# A nanobody against the bacterial putative nitrogen regulatory protein P-II glnB-like protein 1

Target sequence: MKLIRAIVRSEKEPQVLKSLESGGFYAMTKFPVVGRGQQQGIQVGDVSYDTLSKLEFLVVVSDTDLAAVVQCIEEAAYTGHPGDGKIFIQEVLSSHTIRTGAEEHGE

Starting nanobody (VHH): EVQLVESGGGLVQPGGSLTLSCAASGFIFSLMIAAWYRQAPGKKRELVAFINPDGDTFYMDSVKGRFTISRDNAKNSVYLQMNSLRAEDTAVYYCAAREPGGLDSSWGQGTLVTVSS

Predicted complex (target, then binder):
């Protein structure tokens, strides 16, 4: 079991959501984030911003579906320009469903 | 419970075509994500394509433009049309079904596709 943390351009939210929903990957959490990438912020008019607003998706997937979900997110979020974001993949040791008390263990 | 049976595998020459079929038992199949996976010798099982209940499809880059997934919910069936076959497409092909939002898939037994001269 893997956790995907995908940081993408906020304007790509509709495309990422549609891609995930089409695959039946409904169980996700999203939240706004601010971060400083290698371009070190942006200039808007005469105002300089040290961080850029992005959207983070958290998605838990099976090991067999990991590559497919990564490709779904990459294709949906892609522009080809700096600032497209990054996908981090983490091991999930176990999960616990609060309503039922059900436990799932990684791998 | 869904049971899945693949058919249509065999030996084919490079550039050839093959159609894989998967028959499902279980009337809730129409509500599931249907998919084809494959496993080449010594490699991990990988997704080839999936199709959702609404007919939306997704393909891994390695098969885009060559393979077509389709479903017939009235027959509880999913198909993989494979065209322009290459040696690297040689694998055991598995049909799978998963509930949307679920982590676990039901699997078929697999059907062997061999692409060789």
């Amino acid at each position: 079991m893997k956790l995907i943390r995908a940081i993408v351009r906020s304007e790509k939210e509709p495309q990422v959501l549609k891609s995930l929903e089409s695959g039946g990957f409904y169980a996700m959490t999203k939240f706004p984030v601010v971060g400083r990438g290698q371009q070190q912020g942006i200039q808007v008019g005469d105002v300089s911003y040290d961080t850029l607003s992005k959207l983070e998706f958290l998605v838990v997937v099976s090991d067999t579906d990991l590559a497919a979900v990564v490709q779904c997110i990459e294709e949906a979020a892609y522009t080809g320009h700096p600032g497209d974001g990054k996908i981090f993949i983490q091991e999930v040791l176990s999960s616990h469903t609060i309503r039922t008390g059900a436990e799932e263990h990684g791998e | 419970e869904v049971q899945l049976v693949e058919s249509g595998g065999g030996l084919v020459q490079p550039g050839g075509s093959l159609t894989l079929s998967c028959a499902a038992s279980g009337f809730i199949f129409s509500l599931m994500i249907a998919a084809w996976y494959r496993q080449a010798p010594g490699k991990k099982r990988e997704l080839v394509a999936f199709i959702n209940p609404d007919g939306d499809t997704f393909y891994m880059d390695s098969v885009k433009g060559r393979f077509t997934i389709s479903r017939d919910n009235a027959k509880n069936s999913v198909y993989l049309q494979m065209n322009s076959l290459r040696a690297e497409d040689t694998a055991v092909y598995y049909c799978a079904a998963r509930e949307p939002g679920g982590l676990d898939s039901s699997w078929g037994q697999g059907t062997l596709v061999t692409v060789s001269s």

The site on the target includes a helix end and loop running from Glu21 to Ala27, and a helix running from Thr64 to Glu75. Beside them lie the Val60 to Ser62 segment and the target's C-terminal tail. The binder meets this surface with its CDR loops and part of its framework. Residues are numbered sequentially along each chain, not by an antibody scheme.

All structures and changes in binding described here are predicted, not measured. Each step mutates the working design, the best one so far, and is compared with it.

## The CDRs on the Gly23 loop and the Cys72 helix

Step 1 combines I33A in CDR1, F58Y in CDR2 and R98K in CDR3, and predicted binding worsens greatly. In the starting binder, Ile33 rests on target Gly23 and Gly24, and Phe58 on target Gln71 and Cys72. Arg98 hydrogen-bonds to the backbone of those glycines and leans on target Phe25. The variant cannot be placed reliably, and no single mutation can be blamed.

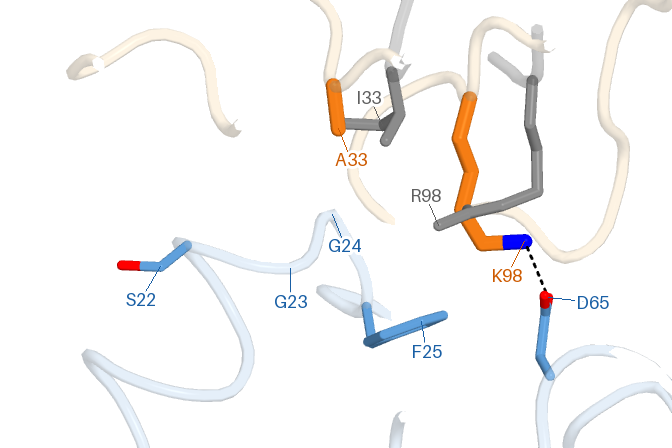
R98K and I33A near target Gly23, Gly24, Phe25 and Asp65, with old side chains gray, new ones orange and target residues blue. Dashes in these pictures mark polar contacts in a single prediction; only those that persist from model to model count as bonds in the text.

Step 2 examines F50L and N52T in CDR2 with P100V in CDR3, and the result is a predicted loss. Beforehand, binder Phe50 covers target Ser22, Gly23 and Cys72, Asn52 hydrogen-bonds to the backbone of that serine, and Pro100 lies against target Tyr26. No dependable complex emerges to show which change matters.

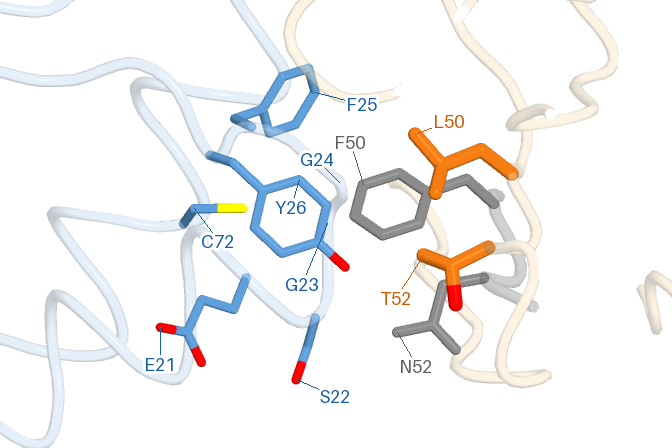
F50L and N52T beside target Glu21 to Tyr26 and Cys72.

Step 3 sets N52T, F58N and the CDR3 mutation L103I against the working design: the variant is expected to bind far more weakly. Besides altering CDR2, it reshapes the binder side chain that touches target Val61. Its position on the target is uncertain, so the new contacts are unknown.

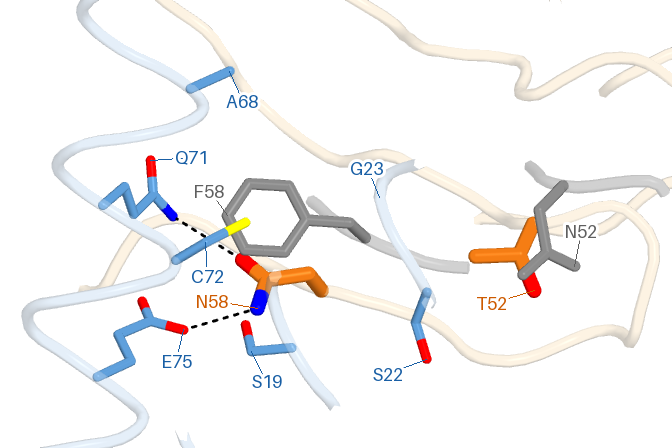
F58N and N52T with target Ser22, Gly23, Gln71 and Cys72.

For the binder carrying F58N alone, in step 4, computed association is strongly disfavored. Again no reliable pose results. A small polar amide probably cannot replace the broad ring lying on target Gln71 and Cys72, and this mutation could suffice to explain step 3.

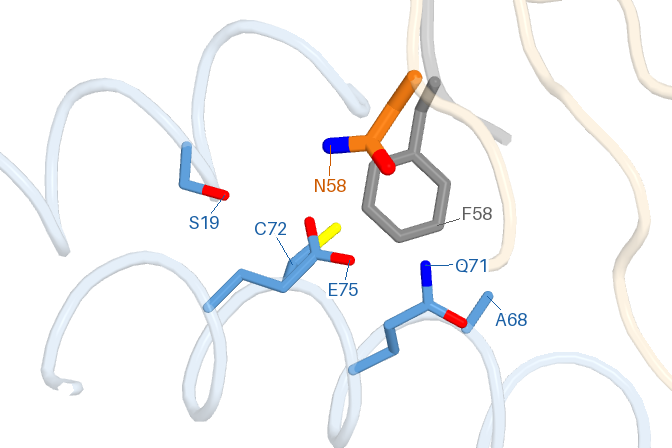
F58N facing target Ala68, Gln71, Cys72 and Glu75.

Step 5 joins I33A and F58Y to D56K in CDR2, and predicted binding worsens greatly. Binder Asp56 only grazes target Ser22 before its charge is reversed, and the variant has no trustworthy placement. The pair shared with step 1, I33A and F58Y, is a plausible cause. The starting sequence remains the working design.

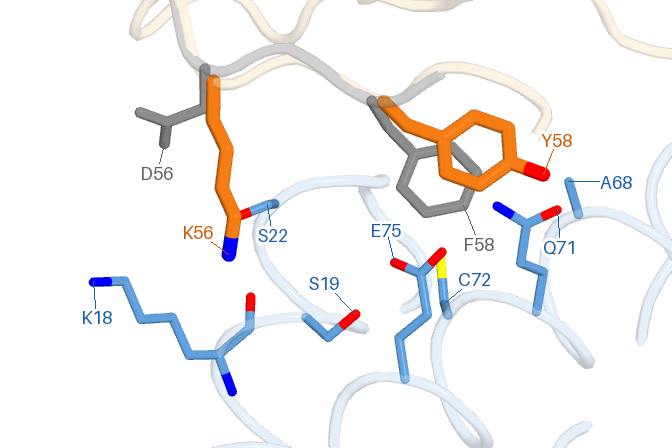
F58Y and D56K, laid onto the earlier design's pose, near target Lys18, Ser22, Gln71 and Cys72.

## CDR3 beside target Ser62

Step 6 examines D104Y in CDR3, and the result is a predicted gain in binding. Binder Asp104 has no lasting contact, whereas the tyrosine settles against target Ser62. The larger, uncharged side chain probably buries surface that aspartate leaves open. D104Y is carried forward.

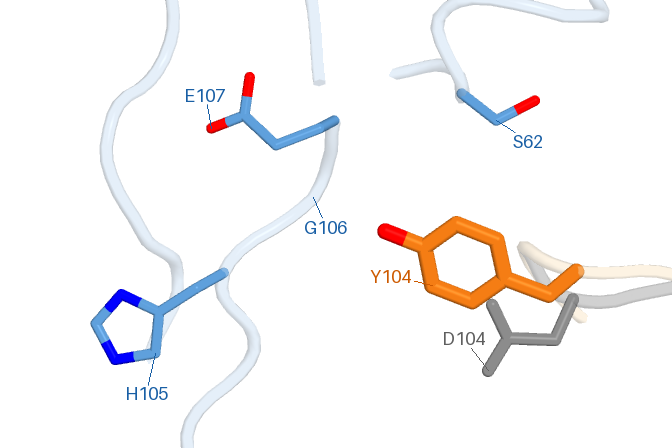
D104Y beside target Ser62, His105, Gly106 and Glu107.

## CDR2 along the helix

Step 7 compares T57P in CDR2 with the new working design: they are predicted to bind about equally. Neither residue holds a contact with the target. Elsewhere, binder Arg98 gains a salt bridge to target Asp65, while binder Phe50 leaves target Ser22. The mutation is not adopted at this step.

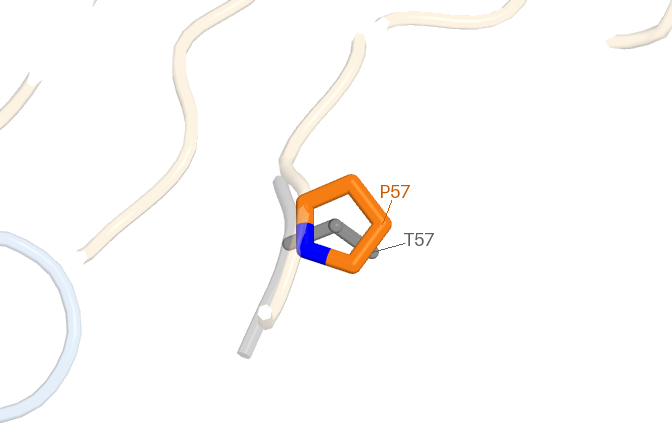
T57P, with no target residue near enough to be drawn.

With F58Y alone, in step 8, modelled association is disfavored. The tyrosine keeps the ring's contacts with target Gln71 and Cys72, and adds hydrogen bonds to target Gln71, Glu75 and the Cys72 backbone. A hydroxyl must shed water to enter an interface, and the new bonds may not repay that cost. More contacts need not mean a better design.

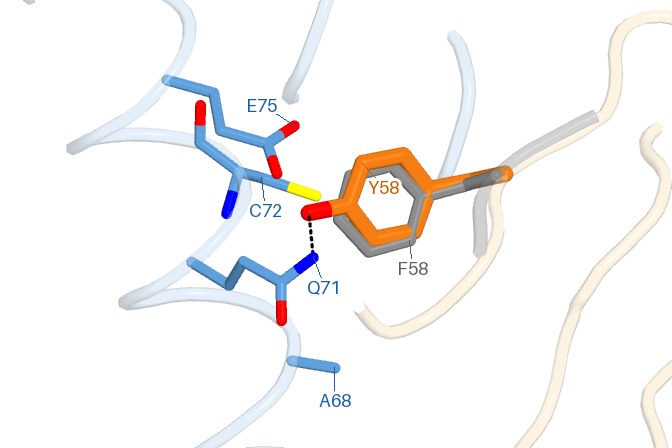
F58Y against target Ala68, Gln71, Cys72 and Glu75.

Step 9 combines F58Y with P53T in CDR2 and P100A in CDR3, and predicted binding worsens. Binder position 53 stays clear of the target, and Ala100 still meets target Tyr26. Tyr58 again bonds to target Gln71 and Glu75, but the backbones of binder Tyr59 and Asp61 lose their hydrogen bonds to that glutamine. The result agrees with step 8, and neither variant is kept.

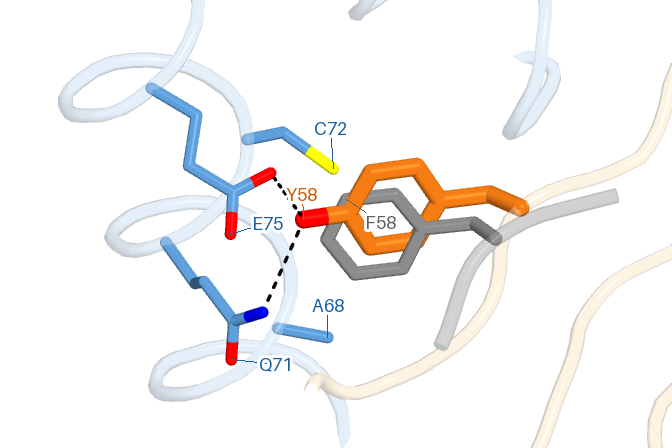
F58Y in the combined variant, with target Gln71, Cys72 and Glu75.

## Around target Tyr26 and Val61

Step 10 examines F50P in CDR2 with L103V in CDR3, and the result is a large predicted gain. Pro50 keeps target Gly23 but gives up the phenylalanine's contacts with target Ser22 and Cys72. Val103 retains the leucine's contacts with target Val61 and Ser62 and adds target Val60.

The surroundings shift too. Binder Ile33 and Asn52 reach target Tyr26, and framework Arg45 meets target Thr64. Meanwhile, binder Ile33 and Arg98 release target Gly23, and Asn52 loses its bond to the target Ser22 backbone. Smaller side chains may let the binder seat differently, though neither mutation can be credited alone. Both are carried forward.

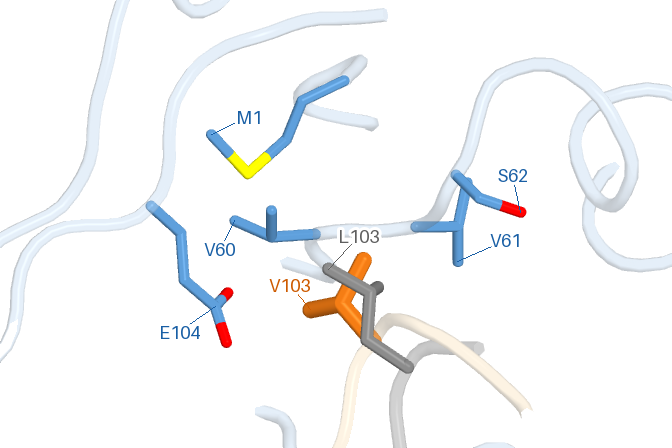
L103V among target Met1, Val60, Val61, Ser62 and Glu104.

Step 11 brings together A34M in CDR1, T57P in CDR2 and G101W in CDR3, and predicted binding improves. Binder Gly101 only brushes target Ala27, whereas tryptophan lies across target Tyr26 and Ala27. Binder position 34 stays out of contact and 57 stays marginal, while Arg45 and Val103 let go of target Thr64 and Val60, respectively. The new aromatic surface is a plausible source of the gain, but it is not tested alone. All three mutations enter the working design.

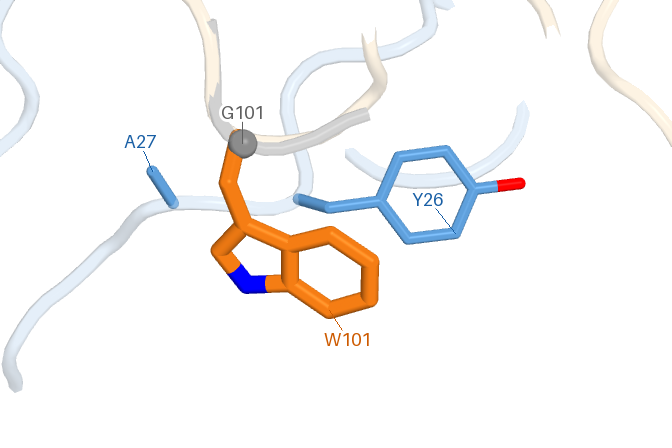
G101W beside target Tyr26 and Ala27.

For the binder carrying I33Y in CDR1, in step 12, computed association is disfavored. Tyrosine keeps the isoleucine's contacts with target Gly24 and Tyr26 and bonds to the target Glu21 backbone. Binder Asn52, however, loses its own hydrogen bonds to that backbone and to target Tyr26. The bulkier ring seems to gain its contacts at a neighbor's expense.

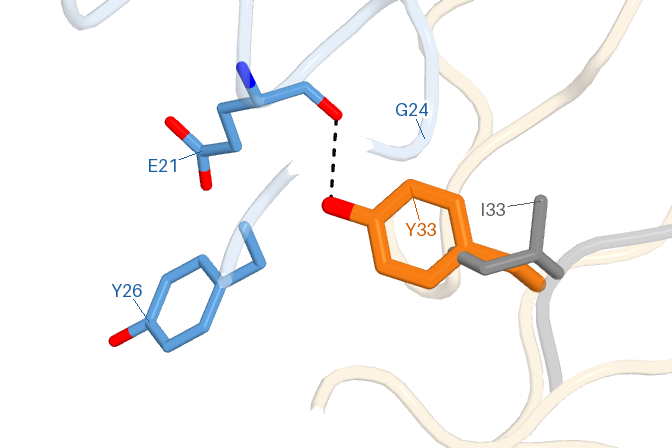
I33Y with target Glu21, Gly24 and Tyr26.

Step 13 sets V103Y against the working design: they are expected to bind about the same. Valine touches target Met1, Val61 and Ser62, while tyrosine instead touches target Val60 and Glu104. The exchange appears even, and valine stays.

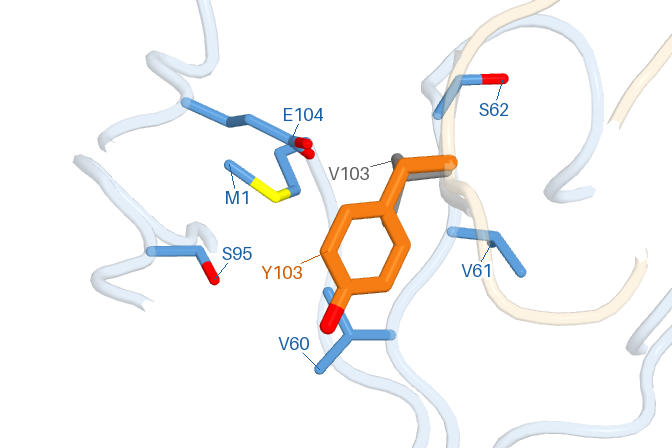
V103Y near target Met1, Val60, Val61, Ser62 and Glu104.

Step 14 examines D56Y with W101I, and the result is a predicted loss. Tyr56 makes less contact with target Ser22 than the aspartate does, and Ile101 leaves target Tyr26 and only skims Ala27. A branched side chain may lack the reach of a flat ring, although either mutation could be responsible.

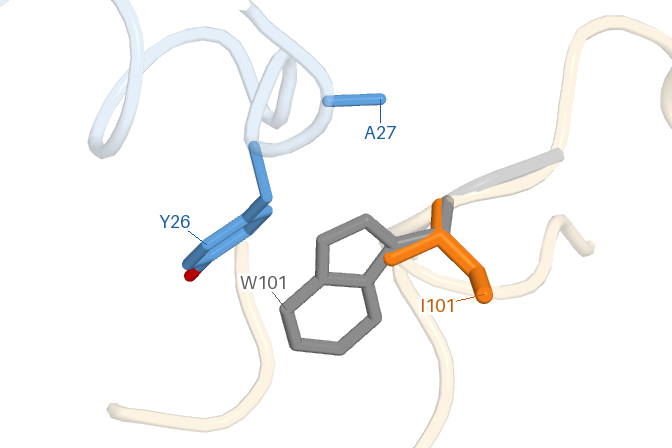
W101I next to target Tyr26 and Ala27.

## The Gly24 backbone and the adjoining helix

Step 15 compares R98A in CDR3 with the working design: the variant is predicted to bind far more weakly. Arg98 donates a hydrogen bond to the target Gly24 backbone, and with alanine no reliable complex is found. Glycine leaves its backbone accessible, which probably suits a long donor such as arginine. Alanine has neither the length nor a side-chain donor.

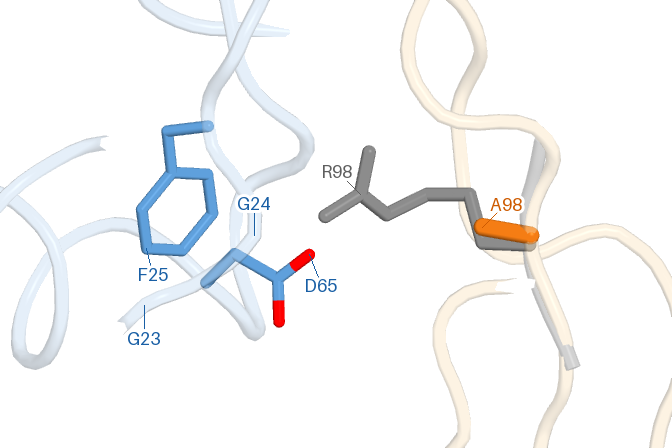
R98A, laid onto the earlier design's pose, with target Gly23, Gly24, Phe25 and Asp65.

With F58N and P100Y, in step 16, modelled association is strongly disfavored. Binder Phe58 by now spans target Ser22, Gly23, Gln71, Cys72 and Glu75, while Pro100 rests on target Tyr26. The variant cannot be positioned with confidence. Given step 4, losing the ring at 58 is probably enough, and the effect of P100Y remains unknown.

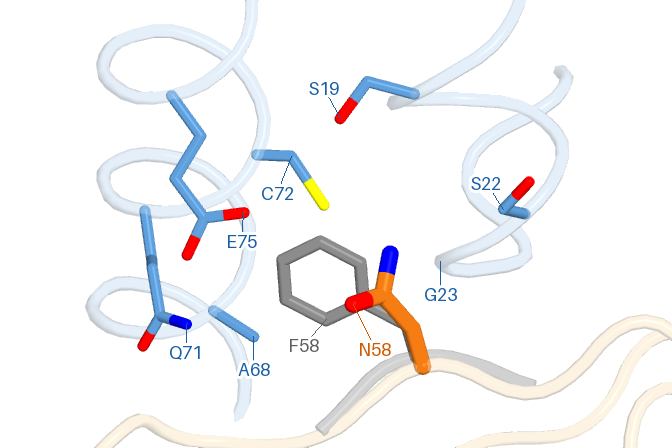
F58N, laid onto the earlier design's pose, among target Ser22, Gly23, Gln71, Cys72 and Glu75.

## The target's C-terminal tail

Step 17 pairs W101Y with Y104R, and predicted binding holds. Tyr101 covers target Tyr26 and Ala27 as tryptophan does. In the working design, binder Tyr104 touches target Ser62, Glu104 and Glu107 and bonds to the backbone of target His105 and Glu107. Arginine keeps only the His105 bond. A new salt bridge from binder Arg98 to target Asp65 may offset the difference. The working design is unchanged.

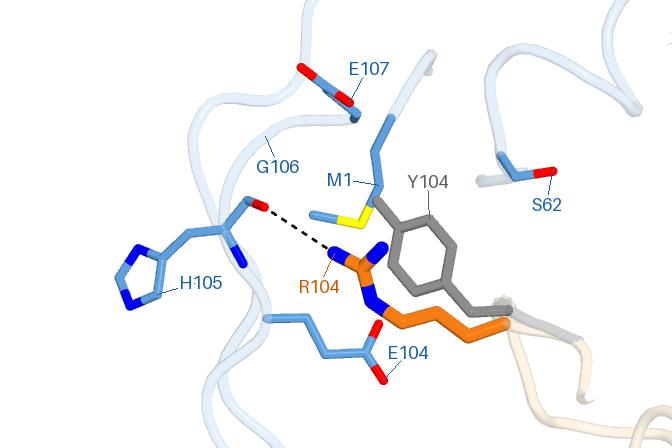
Y104R beside target Ser62 and Glu104 to Glu107.

Step 18 examines the reversion P57T with W101Y and Y104F, and the result is approximate parity in predicted binding. Binder position 57 still grazes target Ser22, and Tyr101 preserves the tryptophan's contacts. Phe104 lies against target Met1, Ser62 and Glu104 without hydrogen bonds to the tail, which suggests that those bonds are dispensable. These mutations are not kept.

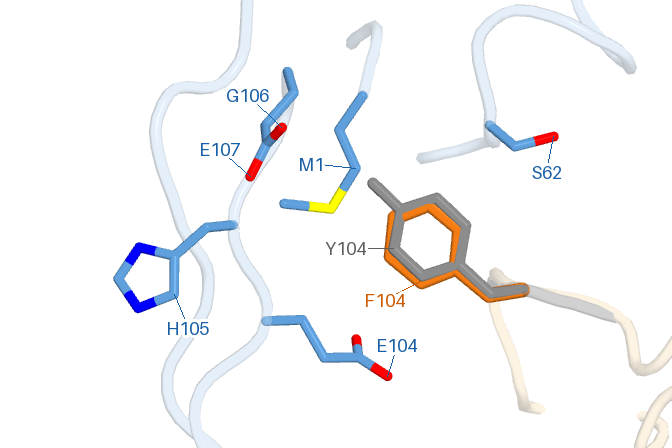
Y104F with target Met1, Ser62 and Glu104 to Glu107.

## Between target Ser22 and Cys72

Step 19 sets F58L against the working design: the variant is expected to bind more weakly. Leucine keeps target Gly23 and Cys72 but loses Ser22, Gln71 and Glu75, and the binder Tyr59 backbone no longer bonds to target Gln71. Hydrophobicity alone seems insufficient without the ring's breadth.

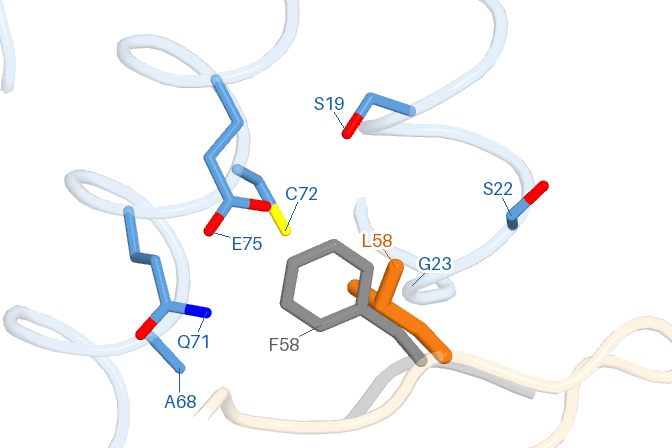
F58L among target Ser22, Gly23, Gln71, Cys72 and Glu75.

## What the target wants from a binder

The best design is the one from step 11, carrying A34M, F50P, T57P, G101W, L103V and D104Y. Its interface is modelled with confidence, and its predicted binding is far better than that of the start.

Final sequence: EVQLVESGGGLVQPGGSLTLSCAASGFIFSLMIMAWYRQAPGKKRELVAPINPDGDPFYMDSVKGRFTISRDNAKNSVYLQMNSLRAEDTAVYYCAAREPWGVYSSWGQGTLVTVSS

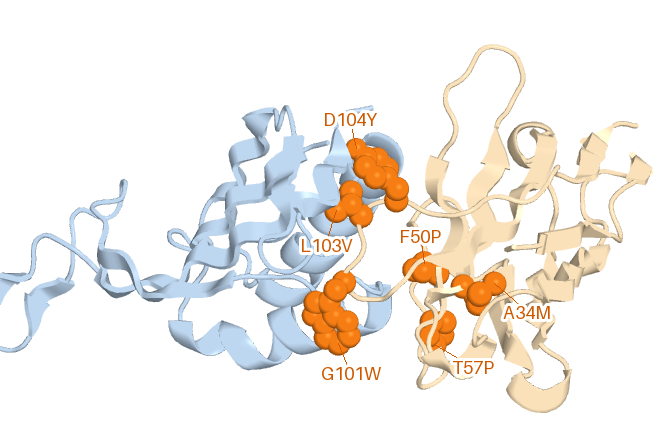
The whole final complex, with the target pale blue, the binder pale orange and side chains that differ from the start as orange spheres.

The predictions favor keeping binder Phe58 and Arg98 as anchors. Position 58 suits a nonpolar aromatic ring bridging target Ser22 and Gly23 to the Cys72 helix. Position 98 suits arginine, which reaches the target Gly24 backbone. Framework residues Tyr37, Leu47, Met60, Asp61 and Lys64 line the same helix, but their preferences are untested.

Around these anchors, the predictions favor the compact pair Pro50 and Val103, with Ile33 apparently leaving room for the hydrogen bonds of binder Asn52. The best-faring designs place an aromatic residue at 101, tryptophan or tyrosine, over target Tyr26 and Ala27. At binder position 104, tyrosine is favored over aspartate, and other large side chains, phenylalanine and arginine, appear tolerated in the combinations tried.

The predictions argue against asparagine, leucine or tyrosine at 58, alanine at 98 and tyrosine at 33. An added hydrogen bond deserves particular caution where it brings a hydroxyl into a packed site or displaces a neighbor's bonds.